Our target was a tetratricopeptide repeat protein from Thermoleophilia: MDRLDAFARMVADSPGVARARFAYGVELQRSGRLGDAAEQFRAYLALQEDEGNAWQRLGECLAGAGRPDEAADAYLAGIEQAVKHGHHGMADEIQALMDEL

We began with this nanobody: QVQLVESGGGVVQPGRSLRLSCAASGSISSLGTMGWYRQAPGKQRELVASIHERVDVKNYADSVKGRFTISRDNSKNTMYLQMNSLKPEDTAVYYCYAHELTRSGGGRYKIYDYWGQGTQVTVSS

Structure prediction before any mutation:
Amino acid sequence: MDRLDAFARMVADSPGVARARFAYGVELQRSGRLGDAAEQFRAYLALQEDEGNAWQRLGECLAGAGRPDEAADAYLAGIEQAVKHGHHGMADEIQALMDEL
Amino acid sequence: QVQLVESGGGVVQPGRSLRLSCAASGSISSLGTMGWYRQAPGKQRELVASIHERVDVKNYADSVKGRFTISRDNSKNTMYLQMNSLKPEDTAVYYCYAHELTRSGGGRYKIYDYWGQGTQVTVSS
């Protein structure tokens, strides 16, 4: 069973488990399935507060999927969370990504 | 400056519903995450629900999932909390909150927190 199929099954069996959503999103992103990855990161963010990382990945997926206005909104949310948690390096990185749109 | 004003609290019987409103005024174009916290007597303030300003992502405390729904009406600059199937343990003062995300001169973003004065919700027989 390949990694992508294994993650898809785990999420289907336990759709409310945030960690499974995130892991599936990362694997989808790595595999270039950016629209599908964005859906998993949105689901993760609805289940669990994030310090900026999942918002950044959502923005990257949306930008790569040709959805730059939505990417900008996700990046702003990521900057908000990163600043709230004192992750100023992450906030700067996300700001740079947003500026490239 | 942002001002937040809650309304809609009251006394209700278990199993009934209430809808809280949070009207925002002032420089609201820079708001990010908004939501509701609650504080019962002798307890710490806890997150109830949140919604991001620009992204349709909502988050709920486990104790309210399936019963409470957060929403926004941007035409009225008002956020709502629909509270269904209320239980005595939902009794608390409910506070609206918002983050203001600002950036000046091309610098780093900063967050400012705004809180409403609170509205009492009492669920009792």
């Amino acid at each position: 069973m390949d990694r992508l199929d294994a993650f898809a099954r785990m999420v289907a069996d336990s759709p409310g488990v945030a960690r499974a959503r995130f892991a599936y999103g990362v694997e989808l992103q790595r595999s270039g399935r950016l629209g599908d990855a964005a859906e998993q990161f949105r689901a993760y963010l609805a289940l669990q507060e994030d310090e900026g990382n999942a918002w950044q990945r959502l923005g990257e997926c949306l930008a790569g999927a040709g959805r730059p206005d939505e990417a900008a909104d996700a990046y702003l949310a990521g900057i908000e969370q990163a600043v709230k948690h004192g992750h100023h390096g992450m906030a700067d990185e996300i700001q740079a990504l947003m500026d490239e749109l | 400056q942002v001002q937040l004003v809650e309304s809609g609290g009251g006394v209700v019987q278990p199993g009934r519903s209430l809808r809280l409103s949070c009207a925002a005024s002032g420089s609201i174009s820079s708001l990010g995450t908004m939501g509701w916290y609650r504080q019962a007597p002798g307890k710490q303030r806890e997150l109830v629900a949140s919604i991001h300003e620009r992204v349709d992502v909502k988050n709920y405390a486990d104790s309210v999932k399936g019963r409470f729904t957060i929403s926004r009406d941007n035409s009225k600059n008002t956020m709502y909390l629909q509270m269904n199937s209320l239980k005595p343990e939902d009794t608390a003062v409910y506070y609206c909150y918002a983050h203001e995300l600002t950036r000046s001169g091309g610098g780093r973003y900063k967050i400012y927190d705004y809180w409403g004065q609170g509205t009492q919700v009492t669920v009792s027989s």

The site was mostly helical. Numbering sequentially along each chain, CDR2 lay against the target's Leu45, Trp55 and Asp73, while CDR3 covered its hydrophobic Leu76, Ile79 and Met98, and CDR1 met its Glu80. Every structure and binding effect here was computed rather than measured, and may be mistaken. Throughout, substituted residues belong to the nanobody, and their partners to the target.

The first mutant combined Leu101Phe and Tyr109Ser. Leu101 had rested against Glu80, and Tyr109 against Leu76, Ile79, Gln95 and Met98. The modelled interface deteriorated. The nanobody shifted, its Thr33 lost hold of Glu80, the phenylalanine met Ala72, and the serine only grazed Met98, probably too small to cover that patch.

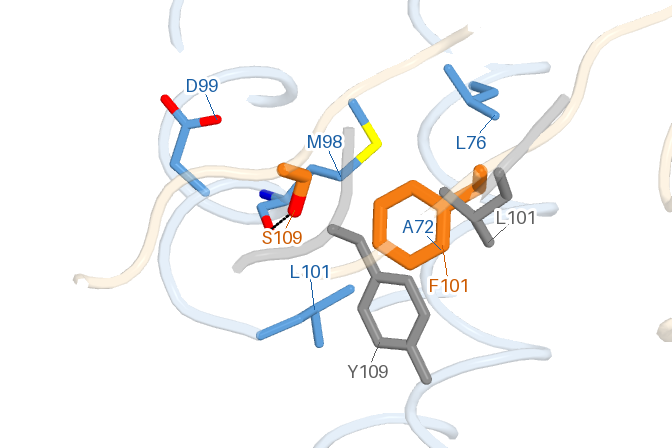
Tyr109Ser and Leu101Phe near target Ala72 and Met98, with the old binder laid onto the new pose, old side chains gray, new ones orange and target residues blue. Only one of the repeated predictions is pictured each time, with dashes for its possible hydrogen bonds; the text goes by what most predictions agree on, which may be fewer bonds.

Next came Val57Ile and His99Thr. Val57 had touched Leu45 and Trp55, and His99 had packed against and hydrogen-bonded to Glu80. The modelled interface improved, making this the current lead. Isoleucine reached Arg42 and Ala46 as well, while threonine kept the hydrogen bond. The extra methyl group may have filled spare room, though either substitution could be responsible.

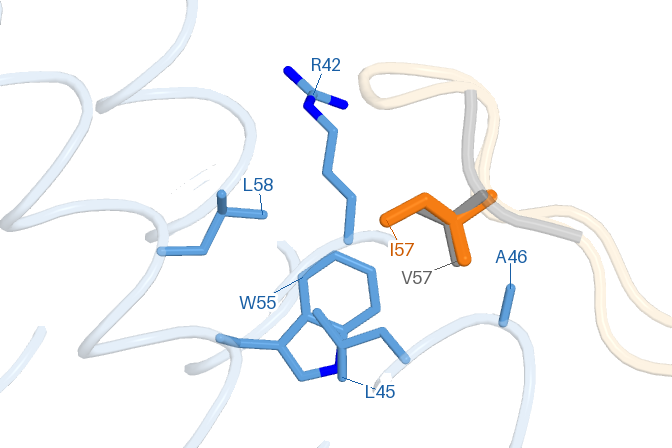
Val57Ile among target Arg42, Leu45, Ala46 and Trp55.

In that lead, Arg54 lay on Asp73 and Leu76, and Tyr109 on Leu76, Ile79 and Gln95. With Arg54Asn and Tyr109Asn, the modelled interface deteriorated sharply. Asn109 hydrogen-bonded to Gln95, but neither asparagine reached Leu76, suggesting that a polar contact could not replace the lost packing.

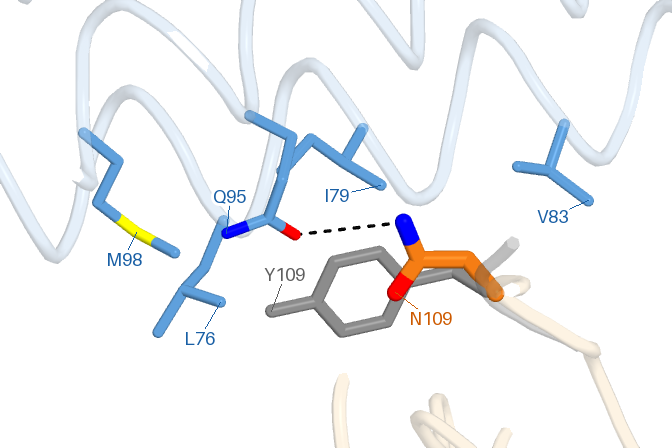
Tyr109Asn beside target Leu76, Ile79 and Gln95.

Leu101Phe and Arg103Thr altered a leucine touching Leu76, Ile79 and Glu80 and an arginine lying along Gln95. A large deterioration of the modelled interface followed. The nanobody could not be placed reliably, so contacts offered no explanation.

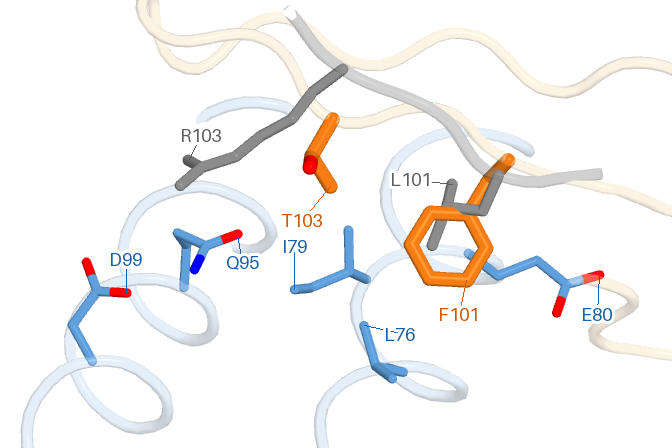
Leu101Phe and Arg103Thr with target Leu76, Glu80 and Gln95.

Thr33Ile came with Tyr109Trp. Thr33 had held Glu80 through side-chain and backbone hydrogen bonds, and Tyr109 had covered the Leu76 and Ile79 patch. Here the modelled interface deteriorated. In a different pose, isoleucine leaned on Leu76 and Glu80, and tryptophan met Asp69, Ala72, Met98 and the target's own Leu101. The missing hydroxyl or the larger ring may have unseated the nanobody.

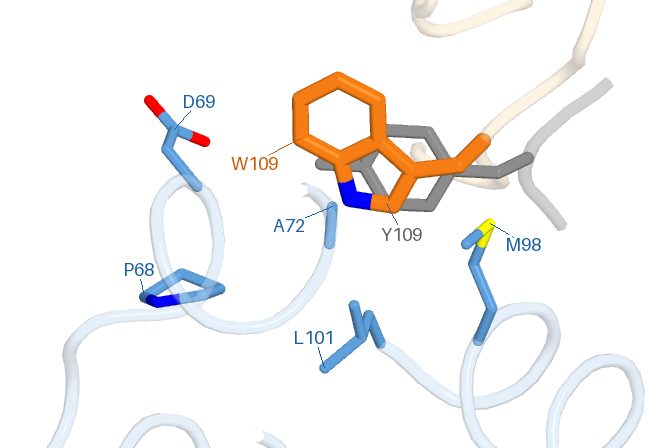
Tyr109Trp near target Asp69, Ala72 and Met98, with the old binder overlaid on the new pose.

Arg54Ser shortened the side chain on Asp73 and Leu76, while Thr99His returned a hydrogen-bond partner of Glu80 to its original identity. The modelled interface deteriorated greatly. Histidine bonded to and packed against Glu80 again, and serine kept only Asp73. Losing Leu76 plausibly mattered, as might the reversion.

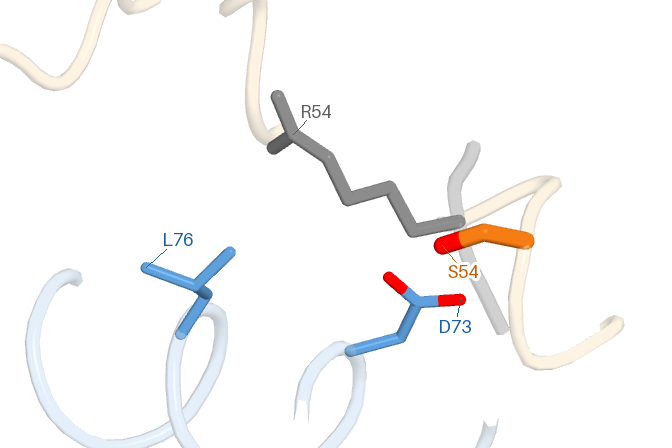
Arg54Ser beside target Asp73 and Leu76.

Gly32 had only brushed Glu80, and Arg103 had rested on Gln95. Under Gly32Ser and Arg103Tyr, the modelled interface held about steady, and the current lead stayed. Tyrosine scarcely reached Gln95. Serine hydrogen-bonded to Glu80, but the nanobody's Thr99 lost its bond there and Thr33 its backbone bond, so gains and losses perhaps cancelled.

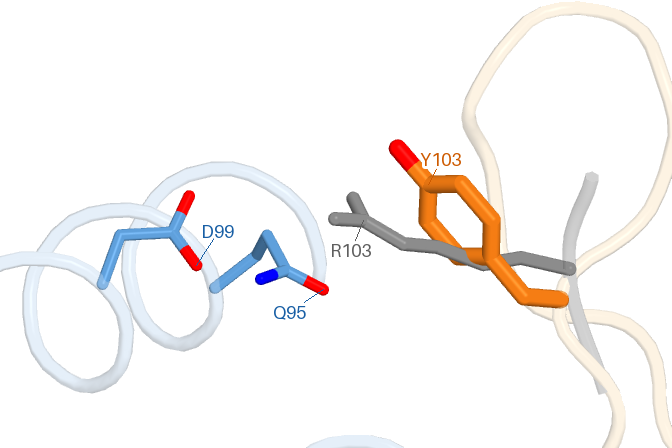
Arg103Tyr near target Gln95 and Asp99.

Another mutant paired Ile57Leu, at the contact with Arg42, Leu45, Ala46 and Trp55, with Arg103Asn, at the contact with Gln95. Its modelled interface deteriorated severely. Leucine lost Trp55, and asparagine hardly met Gln95. Leucine matches isoleucine in size but branches farther out, so shape may have counted, alongside the shortening at 103.

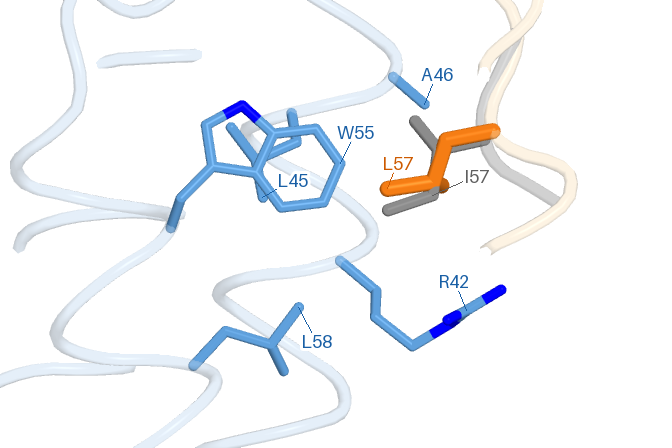
Ile57Leu with target Arg42, Leu45, Ala46 and Trp55.

Tyr97Pro and Gly107Ile changed residues that had merely skimmed Lys84 and Gln95, respectively. The modelled interface deteriorated. Neither newcomer made a lasting contact, the pose shifted, and the nanobody's Thr99 released Glu80. Adding proline or removing glycine restricts the backbone, which may have distorted CDR3.

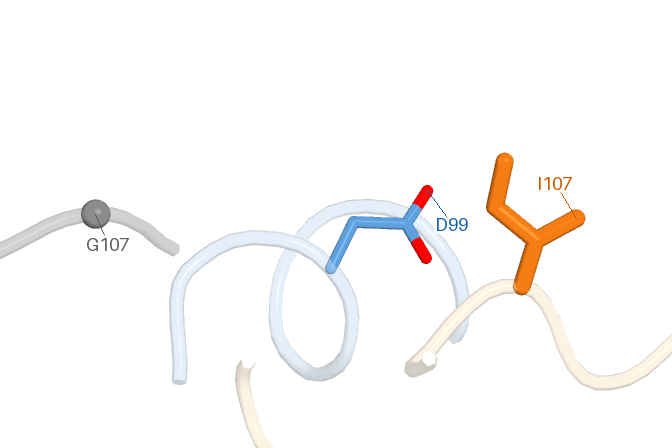
Gly107Ile near target Asp99, with the old binder overlaid on the new pose.

Arg54Lys and Arg103Ser replaced the arginine on Asp73 and Leu76 and the one on Gln95. The modelled interface suffered a large deterioration. Lysine kept Asp73 but missed Leu76, and serine found no stable partner. Positive charge alone may not have sufficed at 54, although the serine could also explain the loss.

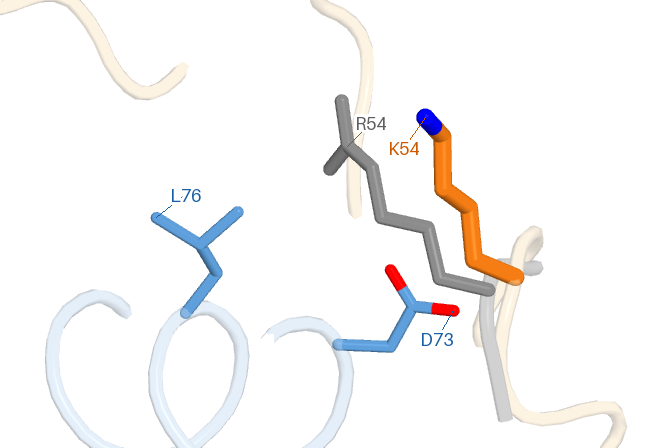
Arg54Lys beside target Asp73 and Leu76.

Thr33 had hydrogen-bonded to Glu80, and Asn59 to the backbone of Leu45 and Ala46. With Thr33Asn and Asn59Tyr, the modelled interface deteriorated. Asn33 simply rested against Glu80, and Tyr59 against the loop residues Gln48 and Glu49. Exchanging hydrogen bonds for packing on polar surface was probably a poor trade.

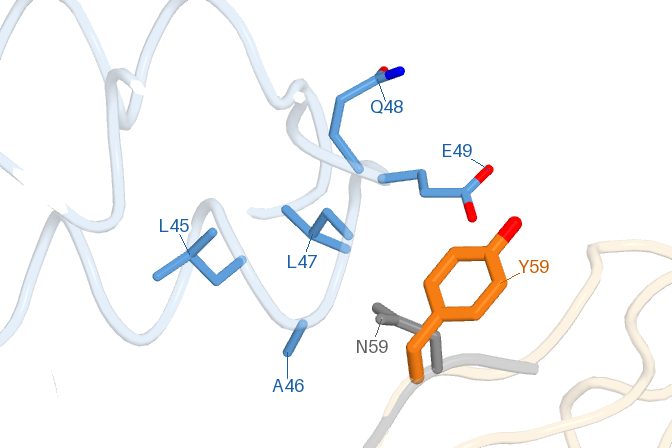
Asn59Tyr along target Leu45 through Glu49.

Arg108Trp and Tyr109His acted on a salt bridge to Asp92 and on the ring covering Leu76, Ile79 and Gln95. The modelled interface deteriorated steeply. Tryptophan just grazed Gln95, and histidine kept only Gln95, hydrogen-bonding to it. A new salt bridge from the nanobody's Arg54 to Asp73 apparently could not offset these losses.

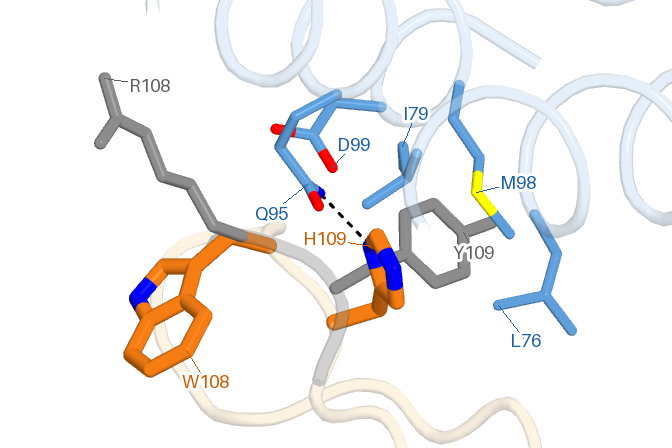
Tyr109His and Arg108Trp near target Leu76, Ile79 and Gln95, with the old binder overlaid on the new pose.

Then came Val55Ile and Ile111Val. Val55 had touched Trp55 and Asp73, with a backbone hydrogen bond to Arg42, and Ile111 had touched Glu80 and Val83. The modelled interface improved, and this mutant became the current lead. Ile55 packed against Arg42, Trp55 and Ala74. Val111 added Lys84, to which the nanobody's Tyr97 now hydrogen-bonded. One or both substitutions probably refined the fit while preserving branched, hydrophobic character.

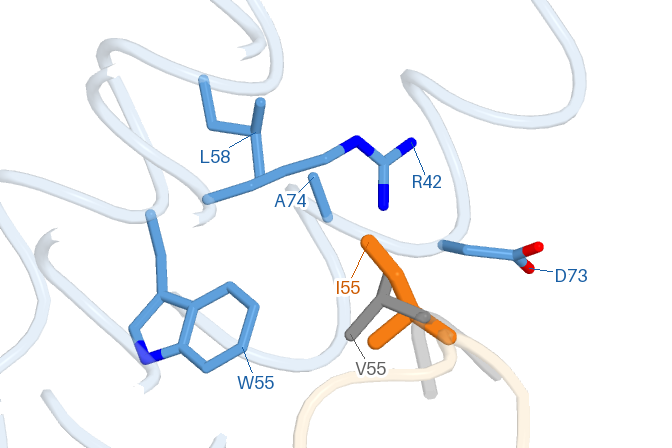
Val55Ile among target Arg42, Trp55, Asp73 and Ala74.

Leu101 now lay on Leu76 and Glu80, and Asp113 lightly touched Lys84. After Leu101Arg and Asp113Leu, the modelled interface deteriorated greatly. Arginine kept Leu76 and formed a salt bridge with Glu80, Leu113 stayed marginal, and the nanobody's Tyr109 lost Ile79. A long, charged side chain may have disturbed the packing, and removing an acid near Lys84 may also have hurt.

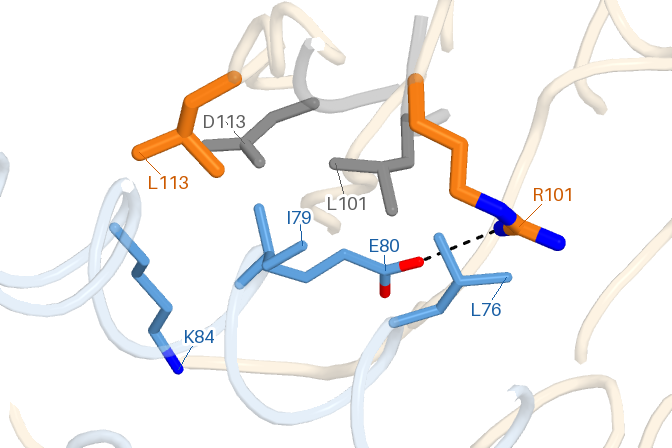
Leu101Arg and Asp113Leu with target Leu76, Glu80 and Lys84.

Arg54Lys, at the Asp73 contact, was then paired with Ile57Glu, at the contact with Arg42, Leu45, Ala46 and Trp55. The deterioration of the modelled interface was severe. No dependable pose emerged, so a penalty for burying charge against Leu45 and Trp55 remained a guess.

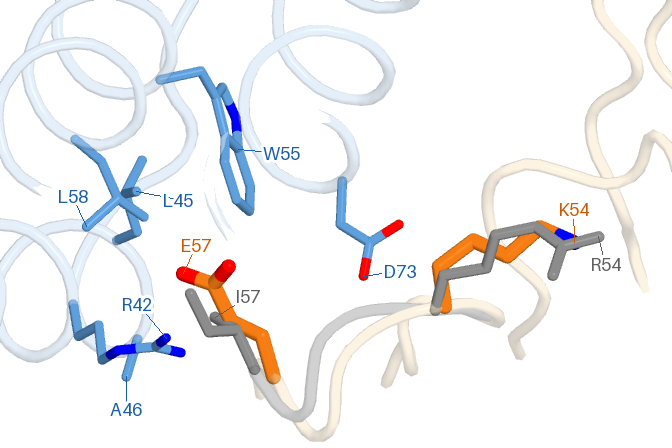
Ile57Glu and Arg54Lys laid onto the earlier pose, near target Leu45, Trp55 and Asp73.

Thr99Ser and Leu101Arg changed the threonine bonded to Glu80 and the leucine on Leu76 and Glu80. The modelled interface deteriorated. Serine lost steady contact, while arginine lay on Ala72, Asp73 and Leu76, forming a salt bridge with Asp73. Threonine's methyl group may have oriented its hydroxyl, and again a salt bridge from 101 came without a net gain.

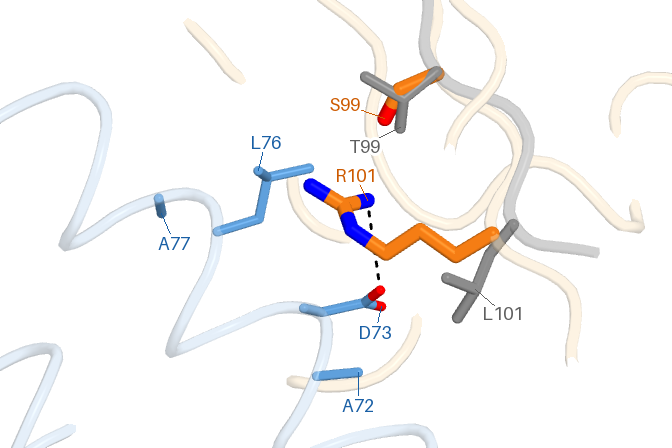
Leu101Arg and Thr99Ser near target Ala72, Asp73 and Leu76, with the old binder overlaid on the new pose.

Ile55 had contacted Arg42, Trp55 and Ala74, and Tyr109 had covered Leu76, Ile79, Gln95 and Met98. With Ile55Glu and Tyr109Phe, the modelled interface deteriorated sharply. The nanobody sat differently, with glutamate unpartnered and phenylalanine over by Asp5, Ala8 and Arg9. Charge at a hydrophobic contact was a likely cause, though the lost tyrosine hydroxyl could have contributed.

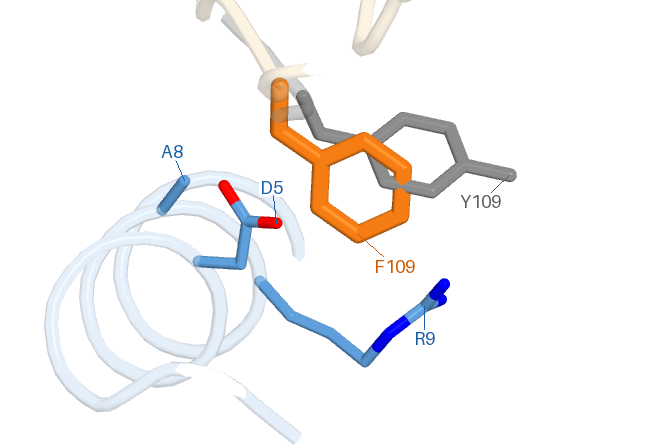
Tyr109Phe near target Asp5, Ala8 and Arg9, with the old binder overlaid on the new pose.

Gly32Val and His52Phe replaced a glycine that hardly reached Glu80 and a histidine resting on Trp55. The modelled interface improved, and both substitutions were kept. Valine met Leu76, phenylalanine spanned Trp55, Ala77 and Gln81, and the nanobody's Lys65 bonded to the backbone of target Leu47, although its Tyr97 released Lys84. Broader nonpolar packing from either substitution probably helped.

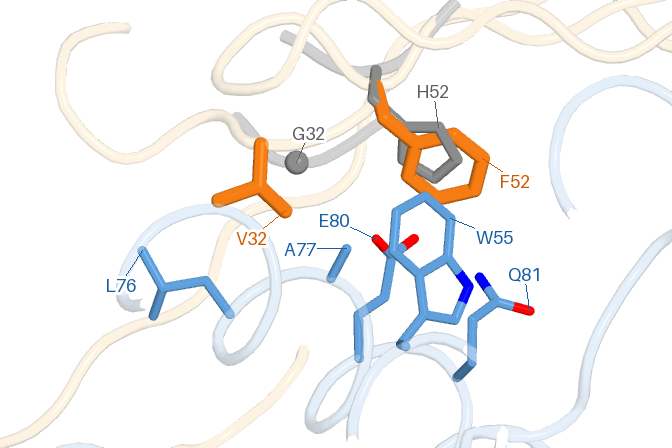
His52Phe and Gly32Val with target Trp55, Leu76, Ala77 and Gln81.

That mutant was the best overall, with a modelled interface greatly improved over the start and confidently predicted. It carried Gly32Val, His52Phe, Val55Ile, Val57Ile, His99Thr and Ile111Val: QVQLVESGGGVVQPGRSLRLSCAASGSISSLVTMGWYRQAPGKQRELVASIFERIDIKNYADSVKGRFTISRDNSKNTMYLQMNSLKPEDTAVYYCYATELTRSGGGRYKVYDYWGQGTQVTVSS

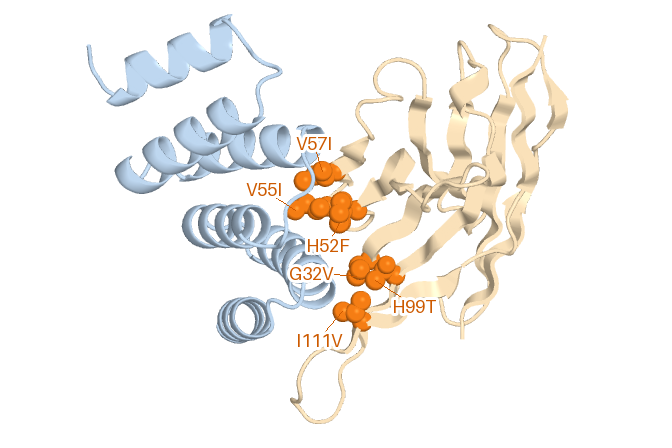
The final complex, with the target pale blue, the nanobody pale orange and the changed side chains as orange spheres.

So what did this target want from a binder? The predictions favored closely fitted hydrophobic side chains: the nanobody's Phe52, Ile55 and Ile57 around target Trp55, its Val32, Leu101 and Tyr109 around target Leu76, and its Val111 against target Val83. They also favored polar anchors, with threonines at 33 and 99 bonding to target Glu80, Asn59 to the target backbone, and Arg108 pairing with target Asp92. Arginine's reach appeared useful at 54 and 103, though tyrosine was tolerated at 103.

They disfavored mutants that put charge at nanobody positions 55, 57 or 101, enlarged Leu101, shortened Arg54, or replaced Thr33 or Tyr109. Because substitutions came in pairs, each single-position preference remained an inference. The predicted gains came from adjusting the packing while keeping the hydrogen-bond hold on the target's Glu80.